Mutating a Nanobody Against Sporolactobacillus Acetolactate Synthase

The target is acetolactate synthase from Sporolactobacillus, possibly a single domain of it: MLRTIVATVSSGSNVLIRMTALMAKSAIRIESLHMQRSNTQENISRISMLVDVENERQTARYVNQLDRLVDVISVADMT

The binder is a nanobody (VHH) of 126 residues, which starts as: QVQLVESGGGLVQAGGSLRLSCAASGNLSGNYLMGWYRQTPGSQRELVATIIRNPYYDAGNTNYVDSVKGRFTISGDNAKNTVYLQMSSLKPEDTAVYYCNLYRDNPASDEIYNYWGQGTQVTVSS

This is the structural model for those sequences.
Amino acid sequence: MLRTIVATVSSGSNVLIRMTALMAKSAIRIESLHMQRSNTQENISRISMLVDVENERQTARYVNQLDRLVDVISVADMT
Amino acid sequence: QVQLVESGGGLVQAGGSLRLSCAASGNLSGNYLMGWYRQTPGSQRELVATIIRNPYYDAGNTNYVDSVKGRFTISGDNAKNTVYLQMSSLKPEDTAVYYCNLYRDNPASDEIYNYWGQGTQVTVSS
């Protein structure tokens, strides 16, 4: 099933590498990823991911794991 | 609501040191970005340093503007809900009002939490 996950992150880190590594460990398939630097708040970026998951529980676990990552400010399932 | 209280500003000679403190009060959950900005009259506030905070985890990644790298250090103390800016090797161009900032949003909503302190004056004499 396809889920849209949106995160707000500090843009001064390798957070993208950590997020995708966590996806690989969880066997979550990424369909698309977009990262855009904030125009209004310095050192902030937004990452939007379209992921293919087996169920909503897998999505919830991934979102909770992302929320614990260094440099992740906020994250939500936007589907 | 979150309240931010800055302290530690003052007058110091060039080459000197100051430590600014920003105590945050209120209910915080999840990650949030705290930082220091500074402003001189007639200019916009400029970023000085940021640190990621979390009340339950050590989330201390930091960033600095190039002009303060090696001279300023931002740090946090979860027990006191406080962020510090240790300023060393101060120069007259560091003279400004320093503001503490706390930023958090929720991407599932249009809620943005962007709180500012009242500011503390730092004056560096030659």
């Amino acid at each position: 099933m396809l889920r849209t996950i949106v995160a707000t992150v500090s843009s001064g880190s390798n957070v993208l590498i950590r997020m995708t590594a966590l996806m690989a460990k969880s066997a979550i398939r990424i369909e698309s990823l977009h990262m855009q630097r904030s125009n209004t708040q310095e050192n902030i970026s937004r990452i939007s991911m379209l992921v293919d998951v087996e169920n909503e529980r897998q999505t919830a676990r991934y979102v909770n794991q992302l929320d614990r990552l260094v440099d992740v400010i906020s994250v939500a399932d936007m589907t | 609501q979150v309240q931010l209280v800055e302290s530690g500003g003052g007058l110091v000679q060039a080459g000197g040191s100051l430590r600014l403190s920003c105590a945050a009060s209120g209910n915080l959950s999840g990650n949030y970005l705290m930082g220091w900005y500074r402003q001189t009259p007639g200019s916009q506030r400029e970023l000085v340093a940021t640190i990621i905070r979390n009340p339950y985890y050590d989330a201390g990644n930091t960033n600095y503007v190039d002009s303060v790298k090696g001279r300023f250090t931002i740090s946090g103390d979860n027990a006191k809900n406080t962020v510090y800016l240790q300023m060393s090797s101060l120069k007259p161009e560091d003279t400004a009002v320093y503001y503490c900032n706390l930023y958090r949003d929720n991407p599932a909503s249009d809620e943005i939490y962007n709180y500012w302190g009242q500011g503390t004056q730092v004056t560096v004499s030659s």

The site spans target strand residues V6–T8, S10, I44, R46 and I73–A76, helix residues D67 and R68, and loop residues S11, Q41–N43, L69–V72 and M78. Numbering runs sequentially along each chain, not by an antibody scheme. All structures and binding outcomes here are computed, not measured. The starting design, which the model cannot place reliably on the target, is the first running best.

Design 1. I52R replaces a hydrophobic CDR2 residue with a long, positive one. The original contacts are unknown, since the pose is unsettled. This mutation is predicted to disfavor binding. The variant is no easier to place, so contacts offer no explanation.

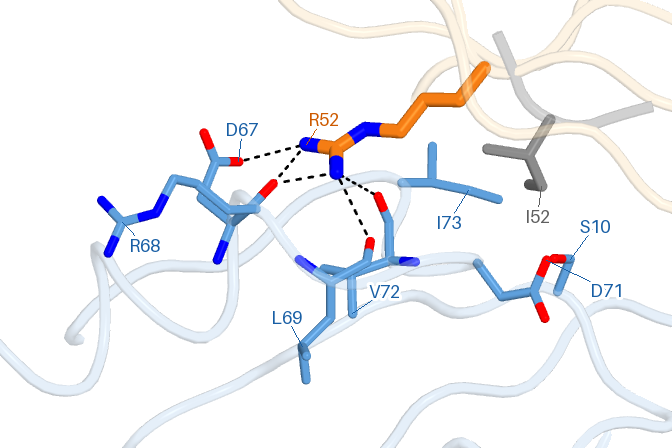
I52R is shown near target S10, D71 and I73, with the old side chain gray, the new one orange and target residues blue. In every panel, a dashed line is a polar contact in that particular model; the text follows the consensus of the predictions, so the two can differ.

Design 2. N31M exchanges a CDR1 amide, whose partners are likewise uncertain, for a flexible nonpolar chain. The model suggests that it loosens binding. The pose stays unresolved, although methionine's inability to match the hydrogen bonding of asparagine may matter.

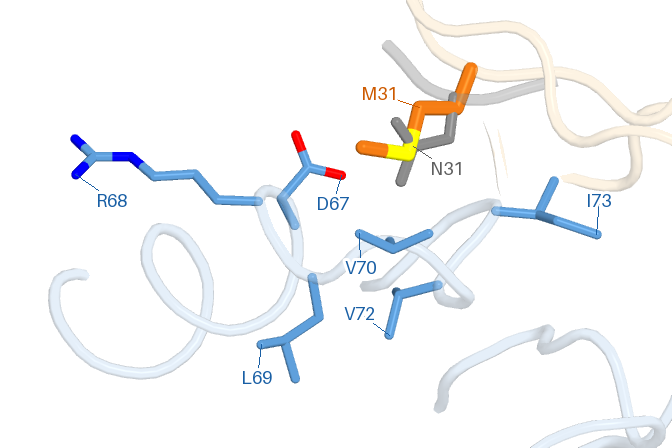
N31M is shown near target D67, V72 and I73.

Design 3. E111R reverses the charge of a CDR3 residue with no established contacts. The predicted effect on binding is positive, and this design becomes the running best. The nanobody now takes a definite pose, yet R111 makes no lasting contact with the target. The benefit may be indirect, through loop shape or overall charge.

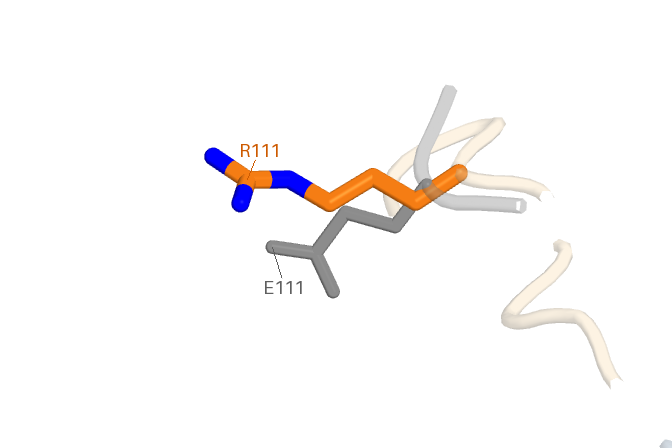
E111R is shown with no target residue close enough to draw.

Design 4. Y103S removes a CDR3 aromatic ring that lies against target Q41 and I44. Introduced into the running best, it severely impairs predicted binding. The pose becomes uncertain again, probably because serine is too small to cover the same surface.

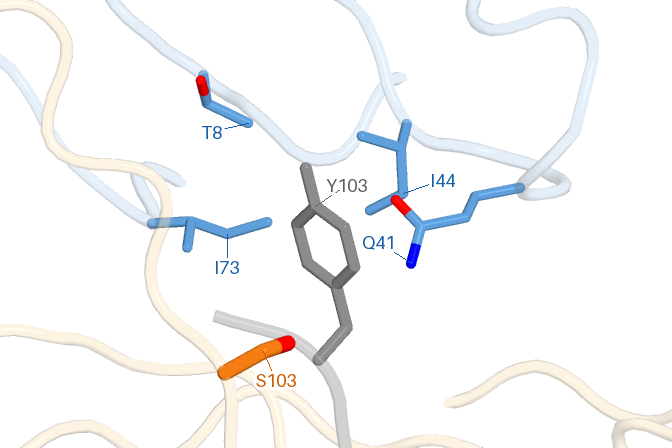
Y103S is shown with target T8, Q41, I44 and I73.

Design 5. N31W/P107R enlarges two residues. In CDR1, N31 hydrogen bonds to the backbone of target D67 and V72 and rests on I73; in CDR3, P107 rests on target S74. The variant is expected to bind far less tightly than the running best. No reliable pose remains. Tryptophan may disrupt the backbone bonds, or arginine may be repelled by target R46, but their effects cannot be separated.

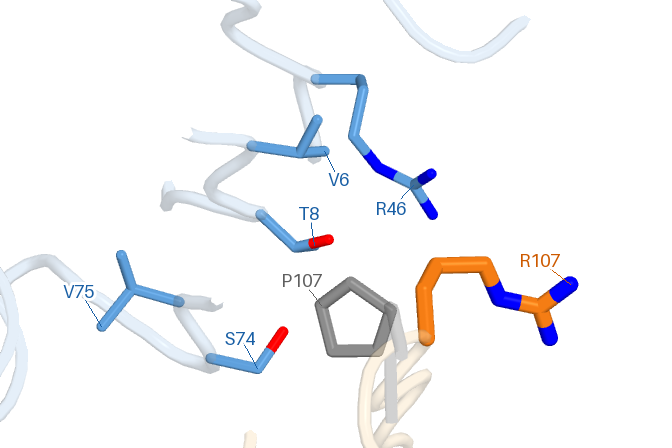
P107R is shown near target V6, R46 and S74, with the variant laid onto the earlier design's pose.

Design 6. A108V/N114D alters two CDR3 residues: A108 grazes target A76 and M78, and N114 hydrogen bonds to target Q41. With these mutations, predicted binding drops. The model no longer settles on a pose. Valine adds bulk, while aspartate trades a hydrogen bond donor for a charge, and either could be responsible.

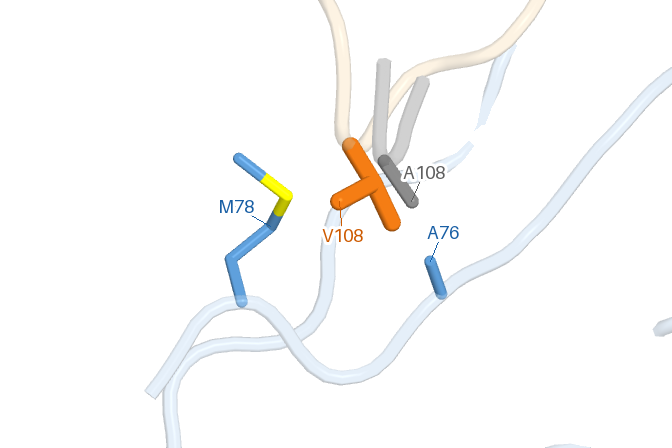
A108V is shown with target A76 and M78.

Design 7. I52S puts a small polar residue in CDR2, where isoleucine lies against target S10, D71 and I73. The mutation is predicted to favor binding strongly, and this design becomes the running best. S52 hydrogen bonds to the backbone of target V70, and binder framework residue N61 moves its hydrogen bond from target D71 to S10. A short hydroxyl side chain probably suits this exposed loop backbone better than isoleucine, which cannot bond to it, or the much larger arginine.

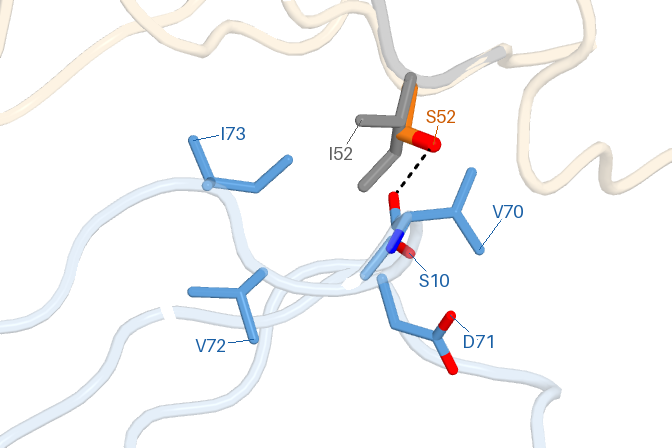
I52S is shown with target S10, V70, D71 and I73.

Design 8. N31F/D105Y makes two polar residues aromatic. N31 bonds to the side chain of target D67 as well as the backbone of D67 and V72. D105, in CDR3, hydrogen bonds to target T8 and S74 and forms a salt bridge with R46. The model suggests that the pair greatly loosens binding. The variant cannot be placed with confidence. Phenylalanine lacks the amide and tyrosine lacks the charge, so both may contribute.

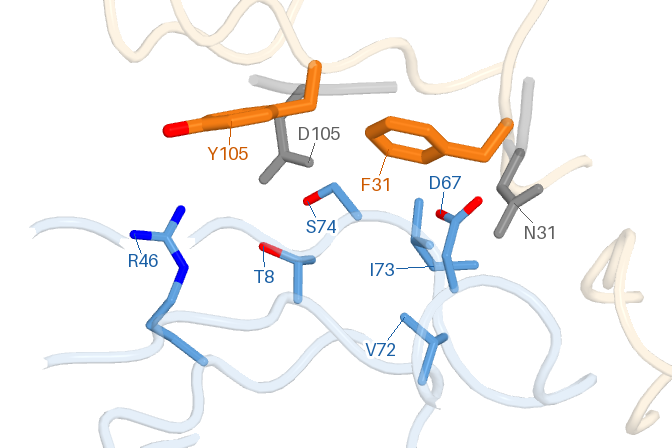
N31F/D105Y is shown near target T8, R46, D67, V72 and S74, with the variant laid onto the earlier design's pose.

Design 9. D105E keeps the negative charge but lengthens the side chain that meets target T8, S74 and R46. The predicted effect on binding is negative. E105 retains T8 but loses the S74 hydrogen bond and the R46 salt bridge, while binder N61 shifts from target S10 back to D71. Charge alone seems insufficient: the extra methylene probably moves the carboxylate out of position.

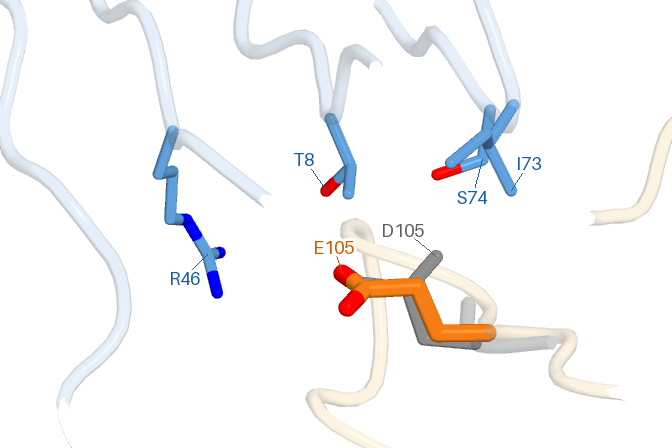
D105E is shown with target T8, R46, I73 and S74.

Design 10. P107L/A108E changes neighbors in CDR3. P107 sits against target V6, S74 and V75, and A108 only brushes target A76 and M78. Together, the mutations boost predicted binding, and this design becomes the running best. L107 keeps the proline's partners and also reaches target R46 and A76, while E108 remains peripheral. Wider coverage of the strands by leucine is a plausible cause, though neither mutation is tested alone.

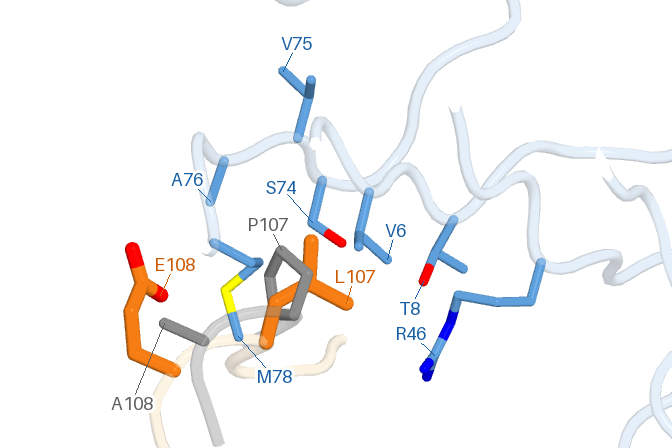
P107L/A108E is shown with target V6, R46, S74, V75, A76 and M78.

Design 11. Y103F/N114G removes the hydroxyl from Y103, which now lies against target Q41, I44 and I73, and the side chain from N114, which bonds to target Q41. This variant is expected to bind less tightly than the running best. F103 keeps the same partners, whereas G114 has no stable contact. The missing bond to Q41 is the likelier cause, but the pair alone cannot establish this.

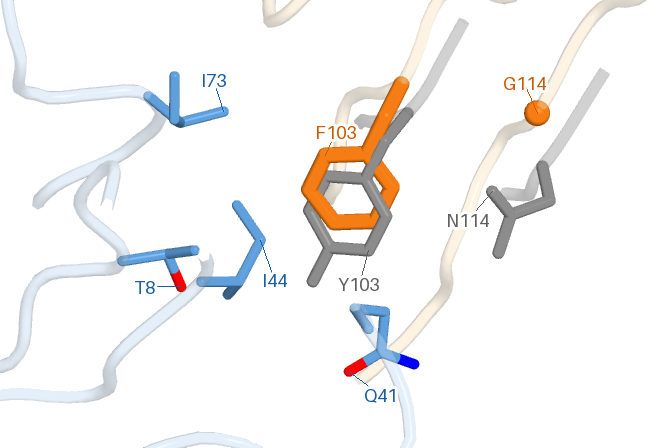
Y103F/N114G is shown with target T8, Q41, I44 and I73.

Design 12. Y103F alone removes only the hydroxyl from the ring that meets target Q41, I44 and I73. Predicted binding stays about level, and the mutation is not kept. F103 preserves those contacts and also touches target T8. The ring, rather than its hydroxyl, appears to do the work, which points to N114G as the source of the loss in design 11.

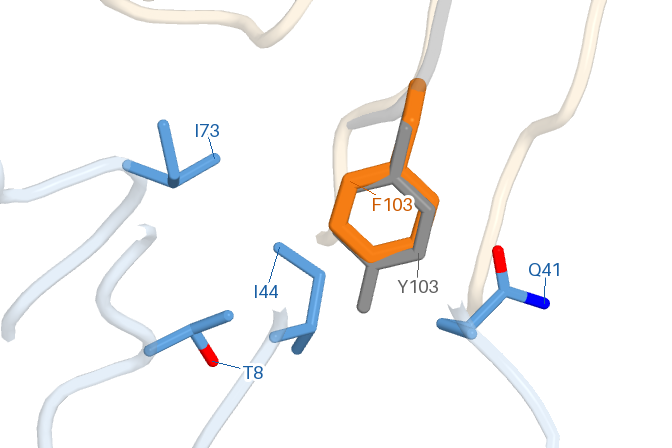
Y103F is shown with target T8, Q41, I44 and I73.

Design 13. Y56R/N106D introduces two charges. Y56, in CDR2, leans on target R68, while N106, in CDR3, has no persistent partner. The pair is predicted to have a roughly neutral influence on binding, and is not kept. R56 gains a salt bridge and a backbone hydrogen bond with target D67, but still lies against the like-charged R68. D106 finds no partner. Binder N54 also gains a bond to the target D67 backbone, and binder N101 to target Q41. Repulsion from R68 may offset these gains.

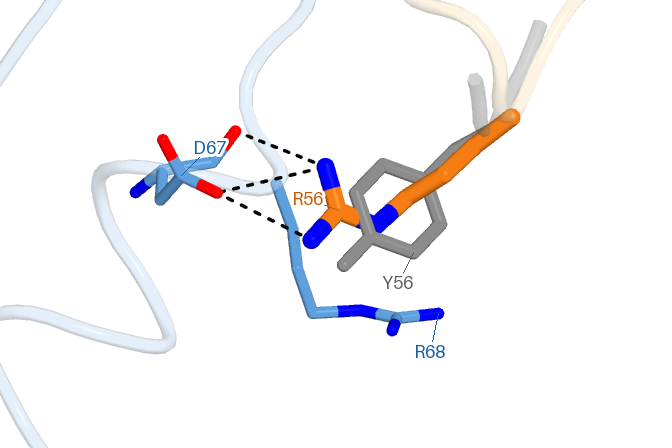
Y56R is shown with target D67 and R68.

Design 14. S52I/N54S changes two CDR2 residues that hydrogen bond to the target backbone, S52 at V70 and N54 at L69. The modeled complex suggests much looser binding. I52 lies against target S10, D71 and I73, S54 loses steady contact, and both backbone bonds disappear. Binder T50 and D105 also lose their bonds to target N43 and T8, respectively. New CDR3 contacts with target A7, I73 and S74 apparently cannot compensate for releasing the target loop.

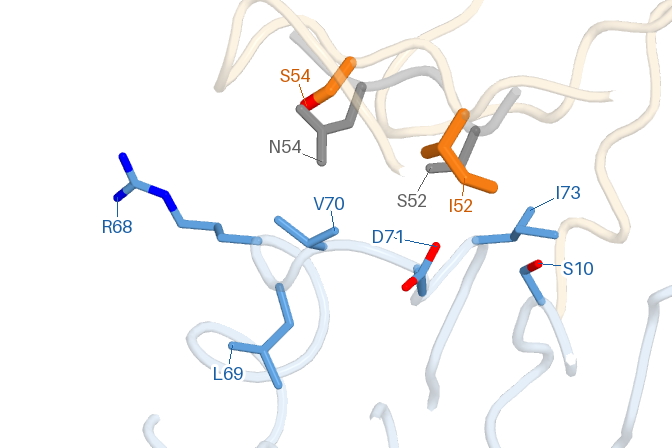
S52I/N54S is shown with target S10, L69, V70, D71 and I73.

Design 15. Y103Q substitutes a flexible amide for the ring on target Q41, I44 and I73. The predicted effect on binding is strongly negative. As with serine, no dependable pose emerges. Since phenylalanine is tolerated, this partly hydrophobic patch seems to need a broad nonpolar face.

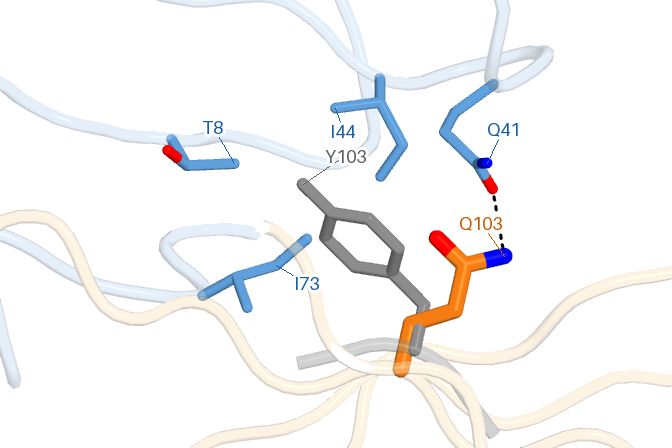
Y103Q is shown with target T8, Q41, I44 and I73.

Design 16. S52I/Y56S replaces the serine bonded to the target V70 backbone and the tyrosine resting on target R68. In the running best, these mutations sharply impair predicted binding. I52 touches only target D71, and S56 makes no stable contact. Binder N54 and T50 lose their bonds to target L69 and N43, as binder Y37 and L47 take up contact with N43. The interface seems to shift. Design 7 implicates the return of isoleucine, but the share of Y56S is unknown.

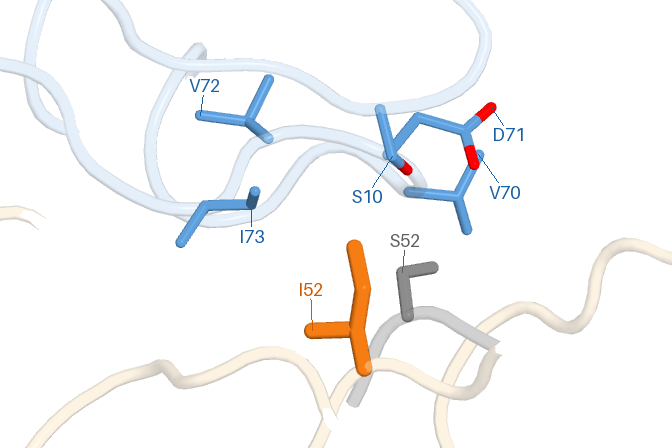
S52I is shown with target S10, V70, D71 and I73.

Design 17. L33F enlarges a CDR1 residue that sits against target I44 and I73. The variant is expected to bind less tightly than the running best. F33 keeps both contacts and adds target S10 and N43, so lost contacts do not explain the result. The rigid ring may crowd these polar neighbors.

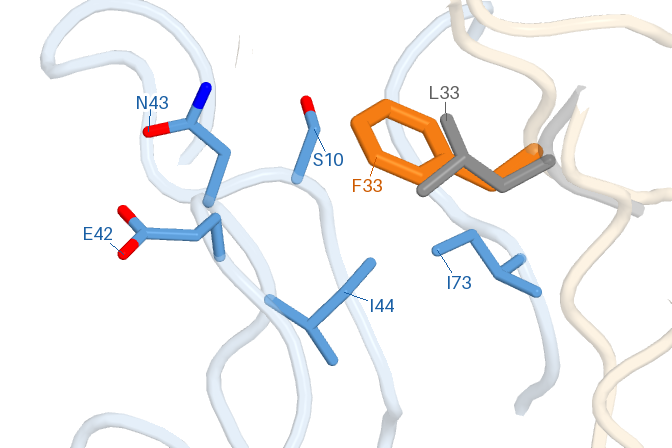
L33F is shown with target S10, N43, I44 and I73.

Design 18. N114G alone removes the CDR3 amide that hydrogen bonds to target Q41. Predicted binding drops steeply. G114 makes no lasting contact, and glycine may also make the loop more flexible. This isolates N114 as important, although the contacts do not explain why the loss is milder alongside Y103F in design 11.

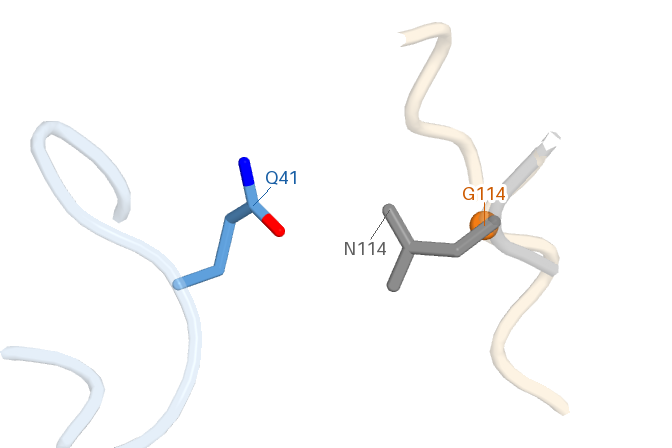
N114G is shown with target Q41.

Design 19. N31F/Y32W enlarges adjacent CDR1 residues. N31 bonds to target D67 and V72 and rests on I73, which Y32 only skims. The pair is predicted to disfavor binding strongly. The model finds no trustworthy pose. Y32W may contribute, but every design that replaces N31 fares worse, consistent with a need for its small amide.

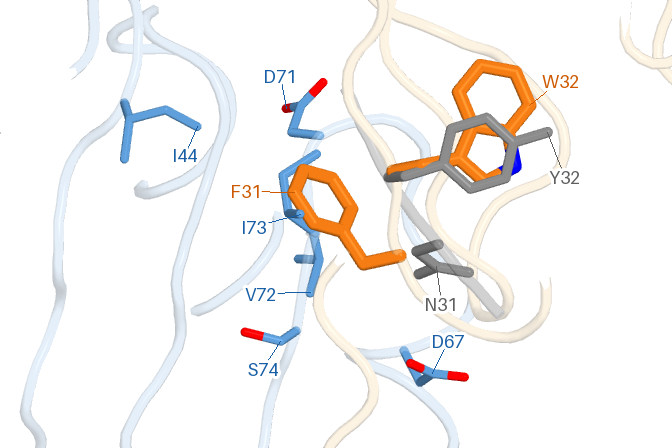
N31F/Y32W is shown near target D67, V72 and I73, with the variant laid onto the earlier design's pose.

The overall best is design 10, which carries I52S/P107L/A108E/E111R. It has a confidently modeled interface and is predicted to bind far better than the starting design.

Its sequence is: QVQLVESGGGLVQAGGSLRLSCAASGNLSGNYLMGWYRQTPGSQRELVATISRNPYYDAGNTNYVDSVKGRFTISGDNAKNTVYLQMSSLKPEDTAVYYCNLYRDNLESDRIYNYWGQGTQVTVSS

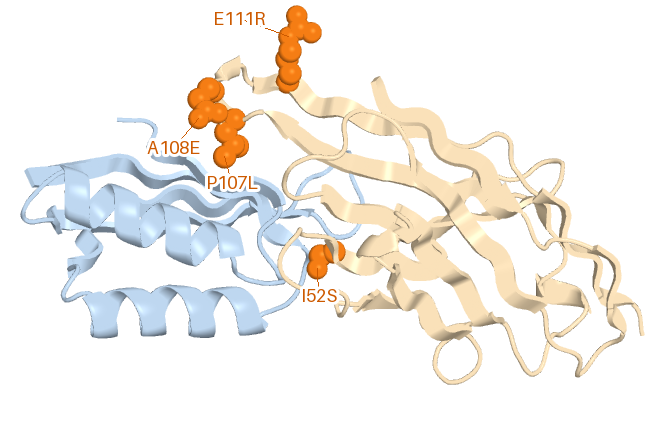
The final complex is shown with the target pale blue, the binder pale orange and side chains that differ from the start as orange spheres.

Against this target, the predictions favor short polar side chains along the stretch from target D67 to V72, where binder N31, S52 and N54 bond to the backbone. They favor aspartate at binder position 105, matched to target T8, S74 and R46, and asparagine at 114, facing target Q41. Nonpolar contact is best supplied by tyrosine or phenylalanine at 103 and leucine at 33, both over target I44 and I73. Leucine at 107, across target V6 and S74–A76, is favored at least alongside E108. Arginine at 111 helps without a steady contact.

The predictions argue against bulky residues at binder positions 31 and 52, phenylalanine at 33, serine or glutamine at 103, a longer acid at 105 and glycine at 114. Extra contacts alone do not ensure a predicted gain, particularly where they may crowd polar residues or bring like charges together.